# Side-chain changes in an antibody Fv against a nuclear receptor protein

The target, a nuclear receptor domain-containing protein from Spiruromorpha: MDNSISPNGTTSATTSPNDTTDFCVVCGDKAIGKHYGAVACNGCKGFFRRSKFYFSVWQNLQYTCRFSKQCNIDKDHRNACRYCRFQKCLADGMKPEG

The starting Fv, numbered sequentially along each chain: VH: QVKLVESGGGVVQPGRSLRLSCEASGFTSEDNLDHWVRQAPGKGLEWVAVILDEEDEEYYADSVKGRFTISRDNSKNTVFMQMDSLRAEDTAVYYCHRLEEKHGKIGYYWGQGTLVTVSS VL: DIQMTQSPSTLSASVGDRVTITCRASQSIKTNLAWYQQKAGKAPKLLIYKASTLESGVPSRFSGSGSETDFTLTISSLQPDDVATYYCQQSYYINYTFGQGTKVEIK

The predicted pose of the binder on its target:
Amino acid sequence: MDNSISPNGTTSATTSPNDTTDFCVVCGDKAIGKHYGAVACNGCKGFFRRSKFYFSVWQNLQYTCRFSKQCNIDKDHRNACRYCRFQKCLADGMKPEG
Amino acid sequence: QVKLVESGGGVVQPGRSLRLSCEASGFTSEDNLDHWVRQAPGKGLEWVAVILDEEDEEYYADSVKGRFTISRDNSKNTVFMQMDSLRAEDTAVYYCHRLEEKHGKIGYYWGQGTLVTVSS
Amino acid sequence: DIQMTQSPSTLSASVGDRVTITCRASQSIKTNLAWYQQKAGKAPKLLIYKASTLESGVPSRFSGSGSETDFTLTISSLQPDDVATYYCQQSYYINYTFGQGTKVEIK
């Protein structure tokens, strides 16, 4: 099944004005708008911003996954693994700016 | 006029516990890194712990790992350090140290320190 | 852990002298080094970060240089207000480490 074809999804969906713009592409929580190039909730916006801050402080900081690098990132589990959350932020289109 | 104020130091016997607090005031950014740094009498600075965000990613010096716990309560703008199983070598002034990110600039702030003396 | 070795341990100089303090890291930290000043009874104060960048409000007589493992703090003309202990600190890893300190005195 092609996940990119969702009529409620990422293409120019003509659903109600808030259906696709209301949900974080990373974790599915309620979005607050487009941030770092992706529709994001306040939690994932903040997490990404703070991650950039930490990486600017420590040149050798690396998040690690205590599992298999395939952790489920949804609003109830997104805090269980910073590695997978950050990787999903990048994979879902969040980009450092500047 | 940002300010960090530590409290909770005192004299305790080895094996006992103390809880340090660091109250932050005047800071306007929510993007902060909070450390504890200690200095034994007449000695140099030693990093102890850092807490990265509200969700409790914490890192510790090997000398305190398993005995000390850093935490944060953002509703009170306060960082804590629970110190269990204290040893004589933990005797030091403990400083709260904050890095605040604001508009692409990092501010570096220190509290006045609180003295912990572990002595029988 | 990265060990930071400072020298000298104590330095006595006259007002107006050029003062140099060195710091050596046990492995490369690139330019992730800070210098702190600590006056007696006070908390440390940041002077320099990223090896050579002067913190806002710090007098221009302070400068830093170096990279990789060898770093230098220079005070071009020592002033009475500069009596303090100076520490280098690496921030390459989360587990910061500090040098042992250099006490600067006026003779």

The target site comprised helical residues Phe47, Arg49, Arg50, Phe53, Tyr54, Ser56, Val57 and Arg82, with loop residues Trp58, Gln59, Asn60, Leu61 and Tyr63. Initially, the heavy chain covered the hydrophobic middle and paired acidic residues with the arginines, while the light chain met the loop.

Nothing was measured in a laboratory: all structures and outcomes were computed. Each trial was compared with the reference, the best design up to that point.

## Trial 1: heavy-chain L33H

The L33H variant was predicted to bind far less tightly than the reference. Leu33, in CDR-H1, had nestled against the target's Phe53, Tyr54, Val57 and Trp58. The variant could not be placed reliably, but a polar imidazole presumably suited this greasy patch poorly.

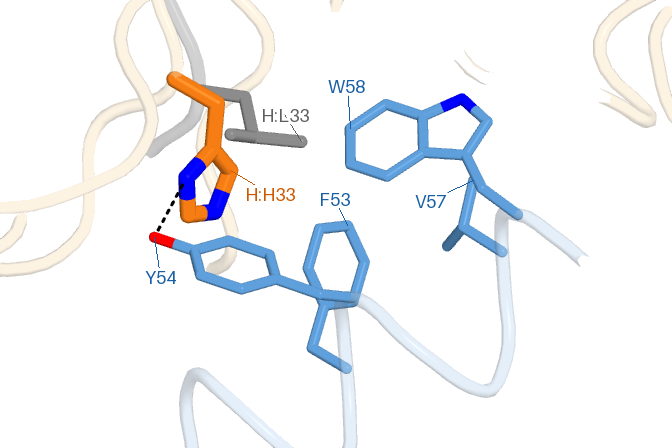
Heavy-chain L33H beside target Phe53, Tyr54, Val57 and Trp58, with the old side chain gray, the new one orange and target residues blue. Only one of the repeated predictions is pictured each time, with dashes for its possible hydrogen bonds; a bond that most other predictions lack is treated as absent in the text.

## Trial 2: light-chain I94V

Relative to the reference, I94V barely altered the predicted association. In CDR-L3, Ile94 had touched target Trp58 and Leu61; the shorter valine reached only Trp58. Heavy-chain Leu52 also lost its backbone hydrogen bond to target Tyr54, and Asp53 its salt bridge to target Arg82, apparently at little cost. Ile94 stayed.

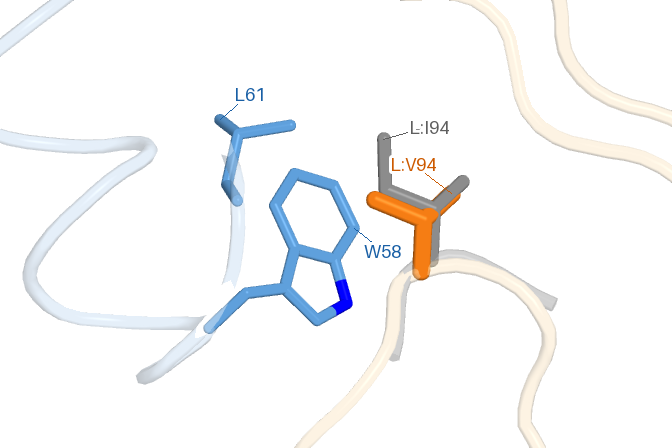
Light-chain I94V with target Trp58 and Leu61.

## Trial 3: heavy-chain I106S

For predicted binding, I106S made the antibody inferior to the reference. Ile106 of CDR-H3 had rested against target Phe53. No trustworthy pose emerged with serine, whose small polar side chain probably offered that ring too little hydrophobic surface.

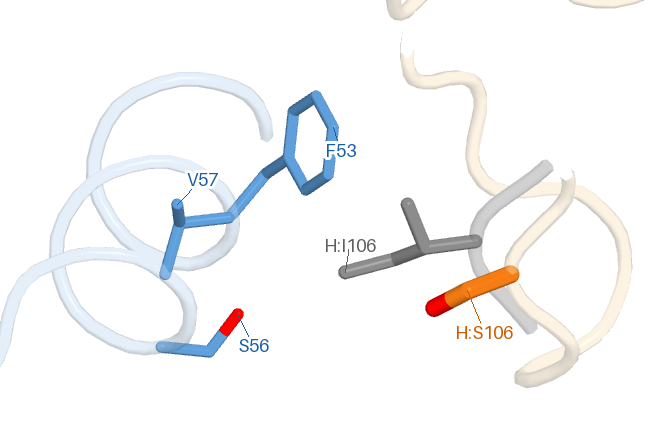
Heavy-chain I106S near target Phe53, Ser56 and Val57.

## Trial 4: heavy-chain L52V / light-chain Y93N

The computed expectation was that L52V/Y93N left binding about unchanged. Valine in CDR-H2 gave up leucine's backbone hydrogen bond to target Tyr54 but touched both Tyr54 and Trp58. Light-chain Asn93 replaced tyrosine's packing against target Asn60 with a hydrogen bond. Gains and losses may have balanced, and the pair was not kept.

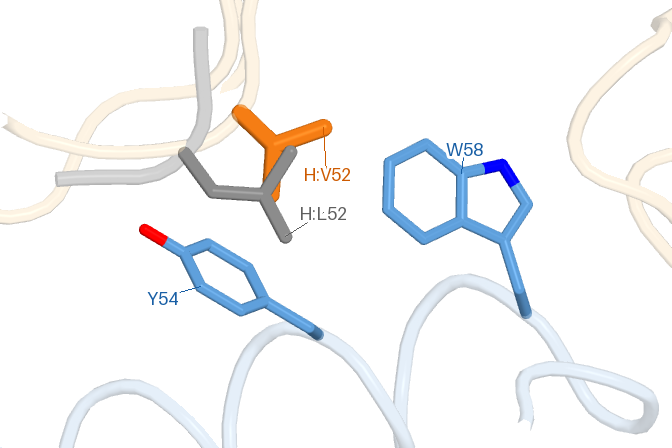
Heavy-chain L52V with target Tyr54 and Trp58.

## Trial 5: light-chain Y92H

Y92H, within CDR-L3, had a neutral influence on modelled binding and was set aside. Histidine lost tyrosine's contact with target Gln59 but still lay against Asn60. It also preserved the backbone-to-backbone hydrogen bond with Asn60, which needs no particular side chain.

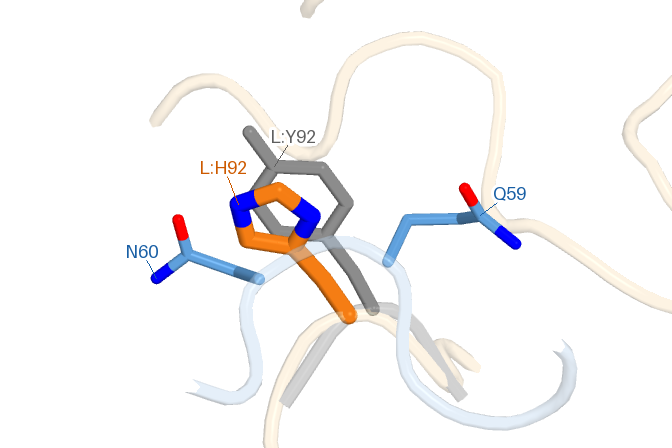
Light-chain Y92H with target Gln59 and Asn60.

## Trial 6: heavy-chain L52R / light-chain I94V

When L52R/I94V was introduced, predicted binding declined sharply, and the complex could not be modelled with confidence. Since I94V alone had been tolerated, Arg52 was the likelier cause. It put a long, positive side chain where leucine had met target Tyr54, on a face already rich in arginines.

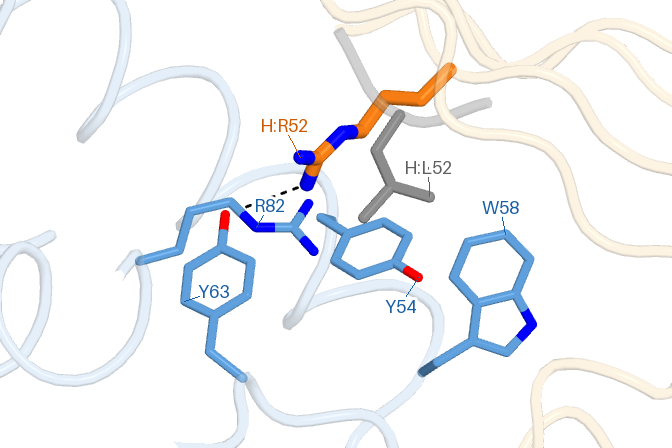
Heavy-chain L52R near target Tyr54, Trp58, Tyr63 and Arg82.

## Trial 7: heavy-chain L52I

The L52I variant was predicted to bind about as tightly as the reference. Like valine, isoleucine contacted target Tyr54 and Trp58 without leucine's backbone hydrogen bond. The position seemed to accept several aliphatic shapes, and Leu52 remained.

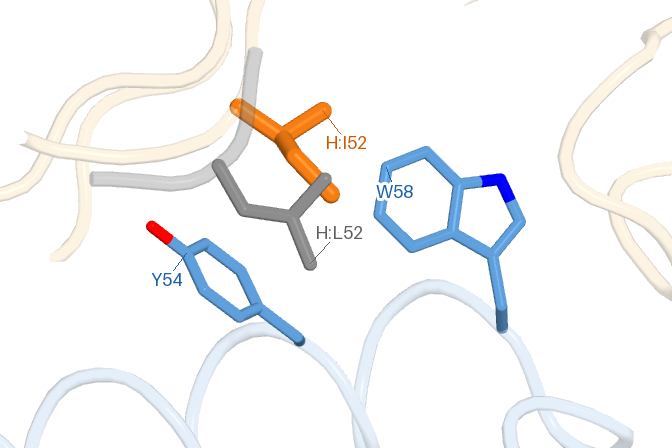
Heavy-chain L52I with target Tyr54 and Trp58.

## Trial 8: heavy-chain L33I

L33I strengthened the predicted association and became the new reference. Isoleucine touched the same target residues as leucine, Phe53, Tyr54, Val57 and Trp58, while heavy-chain Asp53 lost its salt bridge to target Arg82. These contacts did not explain the gain. Possibly the β-branched shape fitted more snugly while remaining nonpolar, unlike histidine.

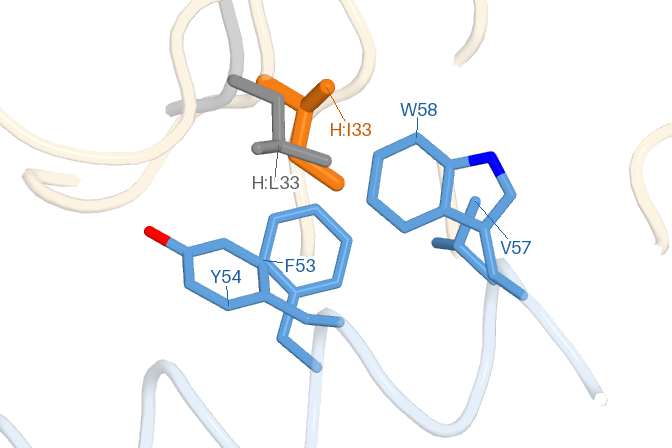
Heavy-chain L33I with target Phe53, Tyr54, Val57 and Trp58.

## Trial 9: light-chain I94P

As a predicted binder, the I94P variant was far inferior to the reference. Proline touched target Trp58 just as isoleucine had, so the contacts offered no explanation. Its ring restricts the backbone and removes an amide hydrogen, which may have strained CDR-L3.

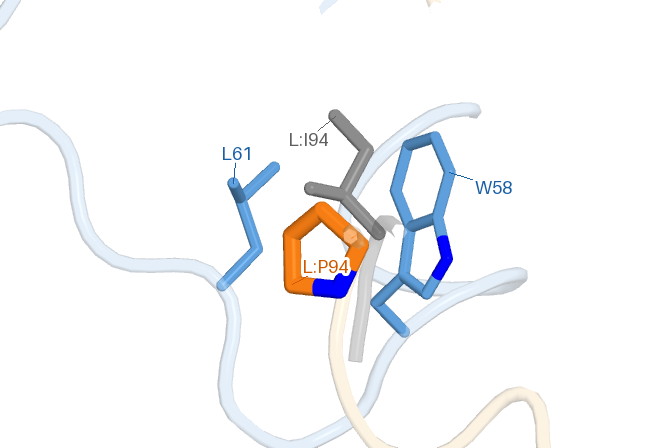
Light-chain I94P near target Trp58 and Leu61.

## Trial 10: heavy-chain N32S

The prediction was that N32S left binding essentially unchanged. Both asparagine and serine only grazed target Phe53 from CDR-H1. Heavy-chain Ile106 gained contacts with target Ser56 and Val57, and light-chain Ile94 with Leu61, but these brought no evident benefit. Asn32 was retained.

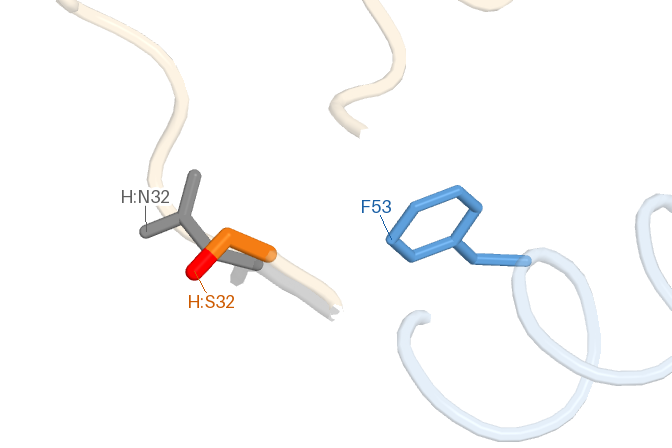
Heavy-chain N32S beside target Phe53.

## Trial 11: light-chain I94Y

I94Y disfavored binding in the model. Tyrosine kept isoleucine's contact with target Trp58, and heavy-chain Ile106 gained one with Val57, so lost packing was not the apparent cause. Taken with the valine and proline results, this suggested that position 94 preferred a modest aliphatic side chain and an unconstrained backbone.

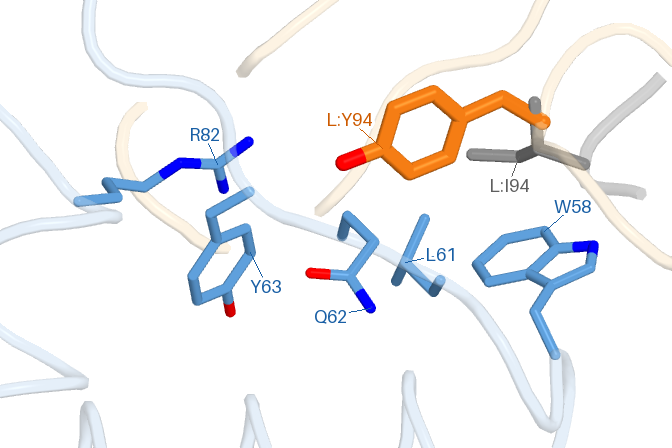
Light-chain I94Y near target Trp58, Leu61, Gln62, Tyr63 and Arg82.

## Trial 12: heavy-chain I106T / light-chain Y96W

With I106T/Y96W in the reference, predicted binding declined. Threonine merely brushed target Phe53 and Ser56, where isoleucine had sat against Phe53. The bulkier light-chain Trp96 likewise lost most of tyrosine's contact with target Trp58. Either could have been responsible, although threonine echoed the earlier polar substitution at 106.

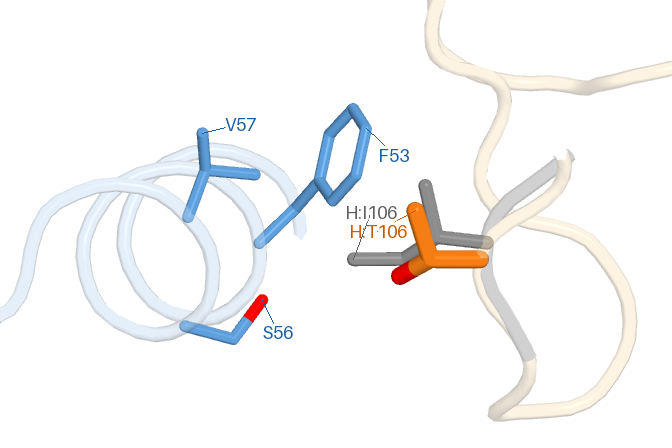
Heavy-chain I106T near target Phe53, Ser56 and Val57.

## Trial 13: heavy-chain H35R/V50P

The H35R/V50P variant was predicted to bind far less tightly than the reference. His35 had skimmed target Trp58, and Val50 had pressed against it. No dependable pose was obtained. A buried charge or a proline in a β-strand could each have disturbed the surface receiving Trp58.

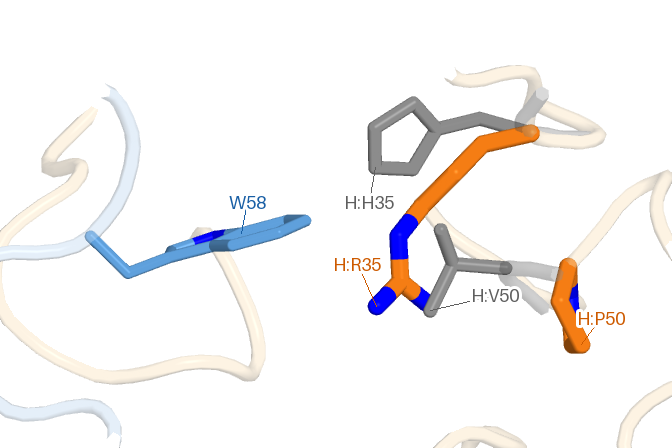
Heavy-chain H35R/V50P beside target Trp58, with the variant superimposed on the earlier design's pose.

## Trial 14: heavy-chain D53Y / light-chain N32F

Relative to the reference, D53Y/N32F weakened the predicted association. Heavy-chain Tyr53 lay against target Arg50 and formed a backbone hydrogen bond with Tyr54, both of which aspartate had scarcely touched. In CDR-L1, Phe32 extended asparagine's Gln59 contact to target Val57 and Trp58.

Hydrogen bonds also appeared from heavy-chain Glu54 to target Tyr54, and from light-chain Lys50 and Ser91 to the backbones of target Ser56 and Val57, respectively. The richer contacts left the decline unexplained, though removing an acid near Arg50 may have contributed.

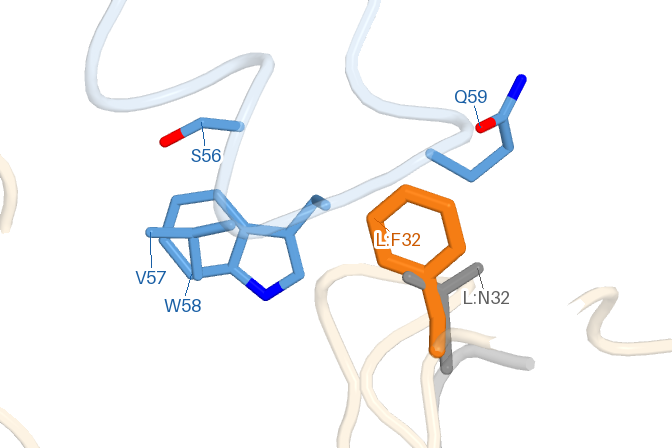
Light-chain N32F with target Ser56, Val57, Trp58 and Gln59.

## Trial 15: heavy-chain E57M

For predicted binding, E57M made the antibody superior to the reference, and it was carried forward. Glu57 of CDR-H2 had formed a salt bridge with target Arg82. Methionine gave that up but still lay along Arg82 and also reached Tyr63. Heavy-chain Glu54 gained contacts with target Phe47 and Tyr54, including a backbone hydrogen bond to Tyr54. Flexible nonpolar packing and these neighboring adjustments apparently outweighed the ion pair.

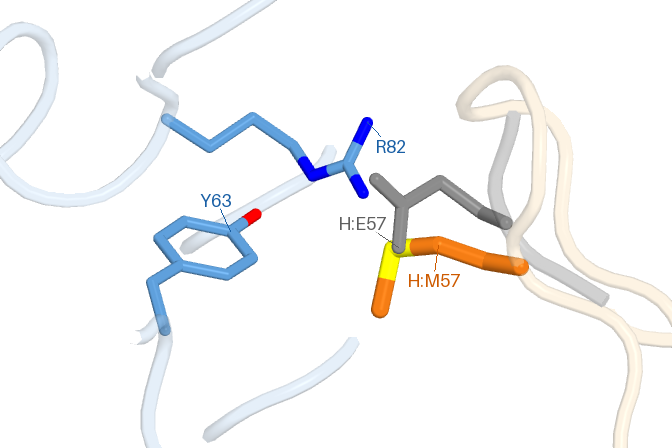
Heavy-chain E57M with target Tyr63 and Arg82.

## Trial 16: light-chain Y93N/Y96E

Y93N/Y96E was expected to strengthen binding and became the reference. Asn93 hydrogen-bonded to target Asn60, which tyrosine had only grazed. Glu96 preserved tyrosine's packing and hydrogen bond with target Trp58, perhaps with carboxylate as a better acceptor. Light-chain Lys50 gained a hydrogen bond to the target's Ser56 backbone, and Tyr92 a contact with Gln59. Neither change was tested alone, so the credit belonged to the pair.

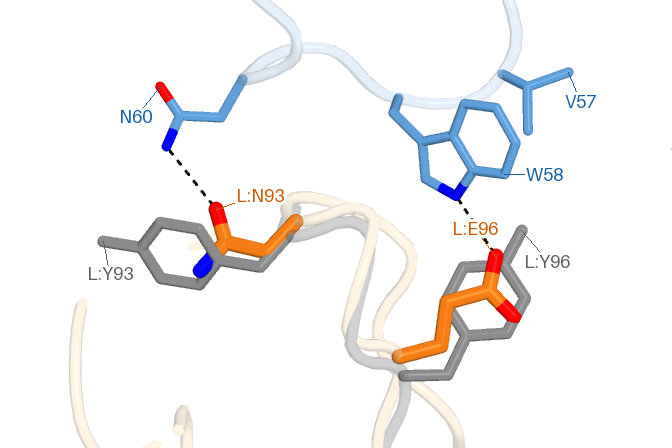
Light-chain Y93N/Y96E with target Val57, Trp58 and Asn60.

## Trial 17: light-chain Y92F

Y92F had a neutral influence on predicted binding, and Tyr92 stayed. Phenylalanine reproduced the packing against target Gln59 and Asn60 and the backbone-to-backbone hydrogen bond with Asn60. As with histidine, the tyrosine hydroxyl appeared dispensable.

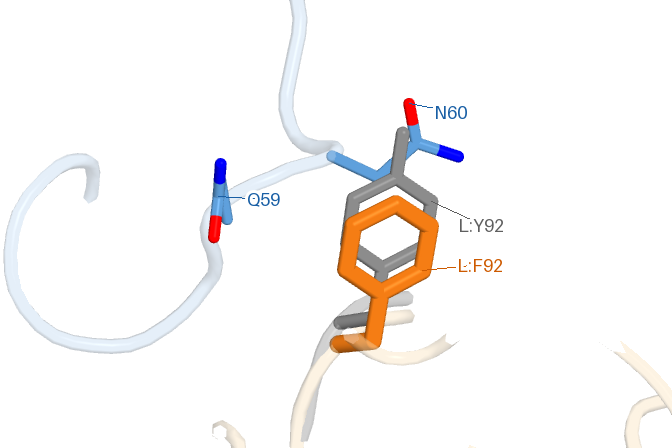
Light-chain Y92F with target Gln59 and Asn60.

## What the predictions favored for this target

The best design carried heavy-chain L33I/E57M and light-chain Y93N/Y96E. It had a confidently modelled interface and was predicted to bind far better than the start.

Its sequence: VH: QVKLVESGGGVVQPGRSLRLSCEASGFTSEDNIDHWVRQAPGKGLEWVAVILDEEDMEYYADSVKGRFTISRDNSKNTVFMQMDSLRAEDTAVYYCHRLEEKHGKIGYYWGQGTLVTVSS VL: DIQMTQSPSTLSASVGDRVTITCRASQSIKTNLAWYQQKAGKAPKLLIYKASTLESGVPSRFSGSGSETDFTLTISSLQPDDVATYYCQQSYNINETFGQGTKVEIK

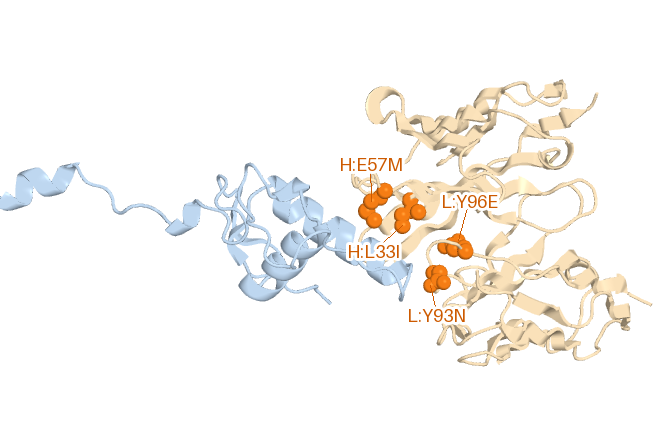
The final complex, with the target pale blue, the binder pale orange and side chains differing from the start as orange spheres.

The predictions favored aliphatic cover for target Phe53, Tyr54, Val57 and Trp58: isoleucine at heavy-chain 33 and 106, leucine, isoleucine or valine at heavy-chain 52, and isoleucine or valine at light-chain 94. Around this core, heavy-chain Glu30 and Asp31 paired with target Arg49, and Glu54 with Arg50, whereas methionine beat glutamate at heavy-chain 57, beside target Tyr63 and Arg82.

Along the target loop, they favored light-chain Asn93 and Glu96 together, hydrogen-bonding to Asn60 and Trp58. Light-chain 92 accepted each ring tried while keeping its backbone hydrogen bond.

They disfavored polar replacements at heavy-chain 33 and 106, arginine at heavy-chain 52, proline or tyrosine at light-chain 94, and the combinations heavy-chain H35R/V50P and heavy-chain D53Y / light-chain N32F. Extra contacts alone did not ensure better predicted binding.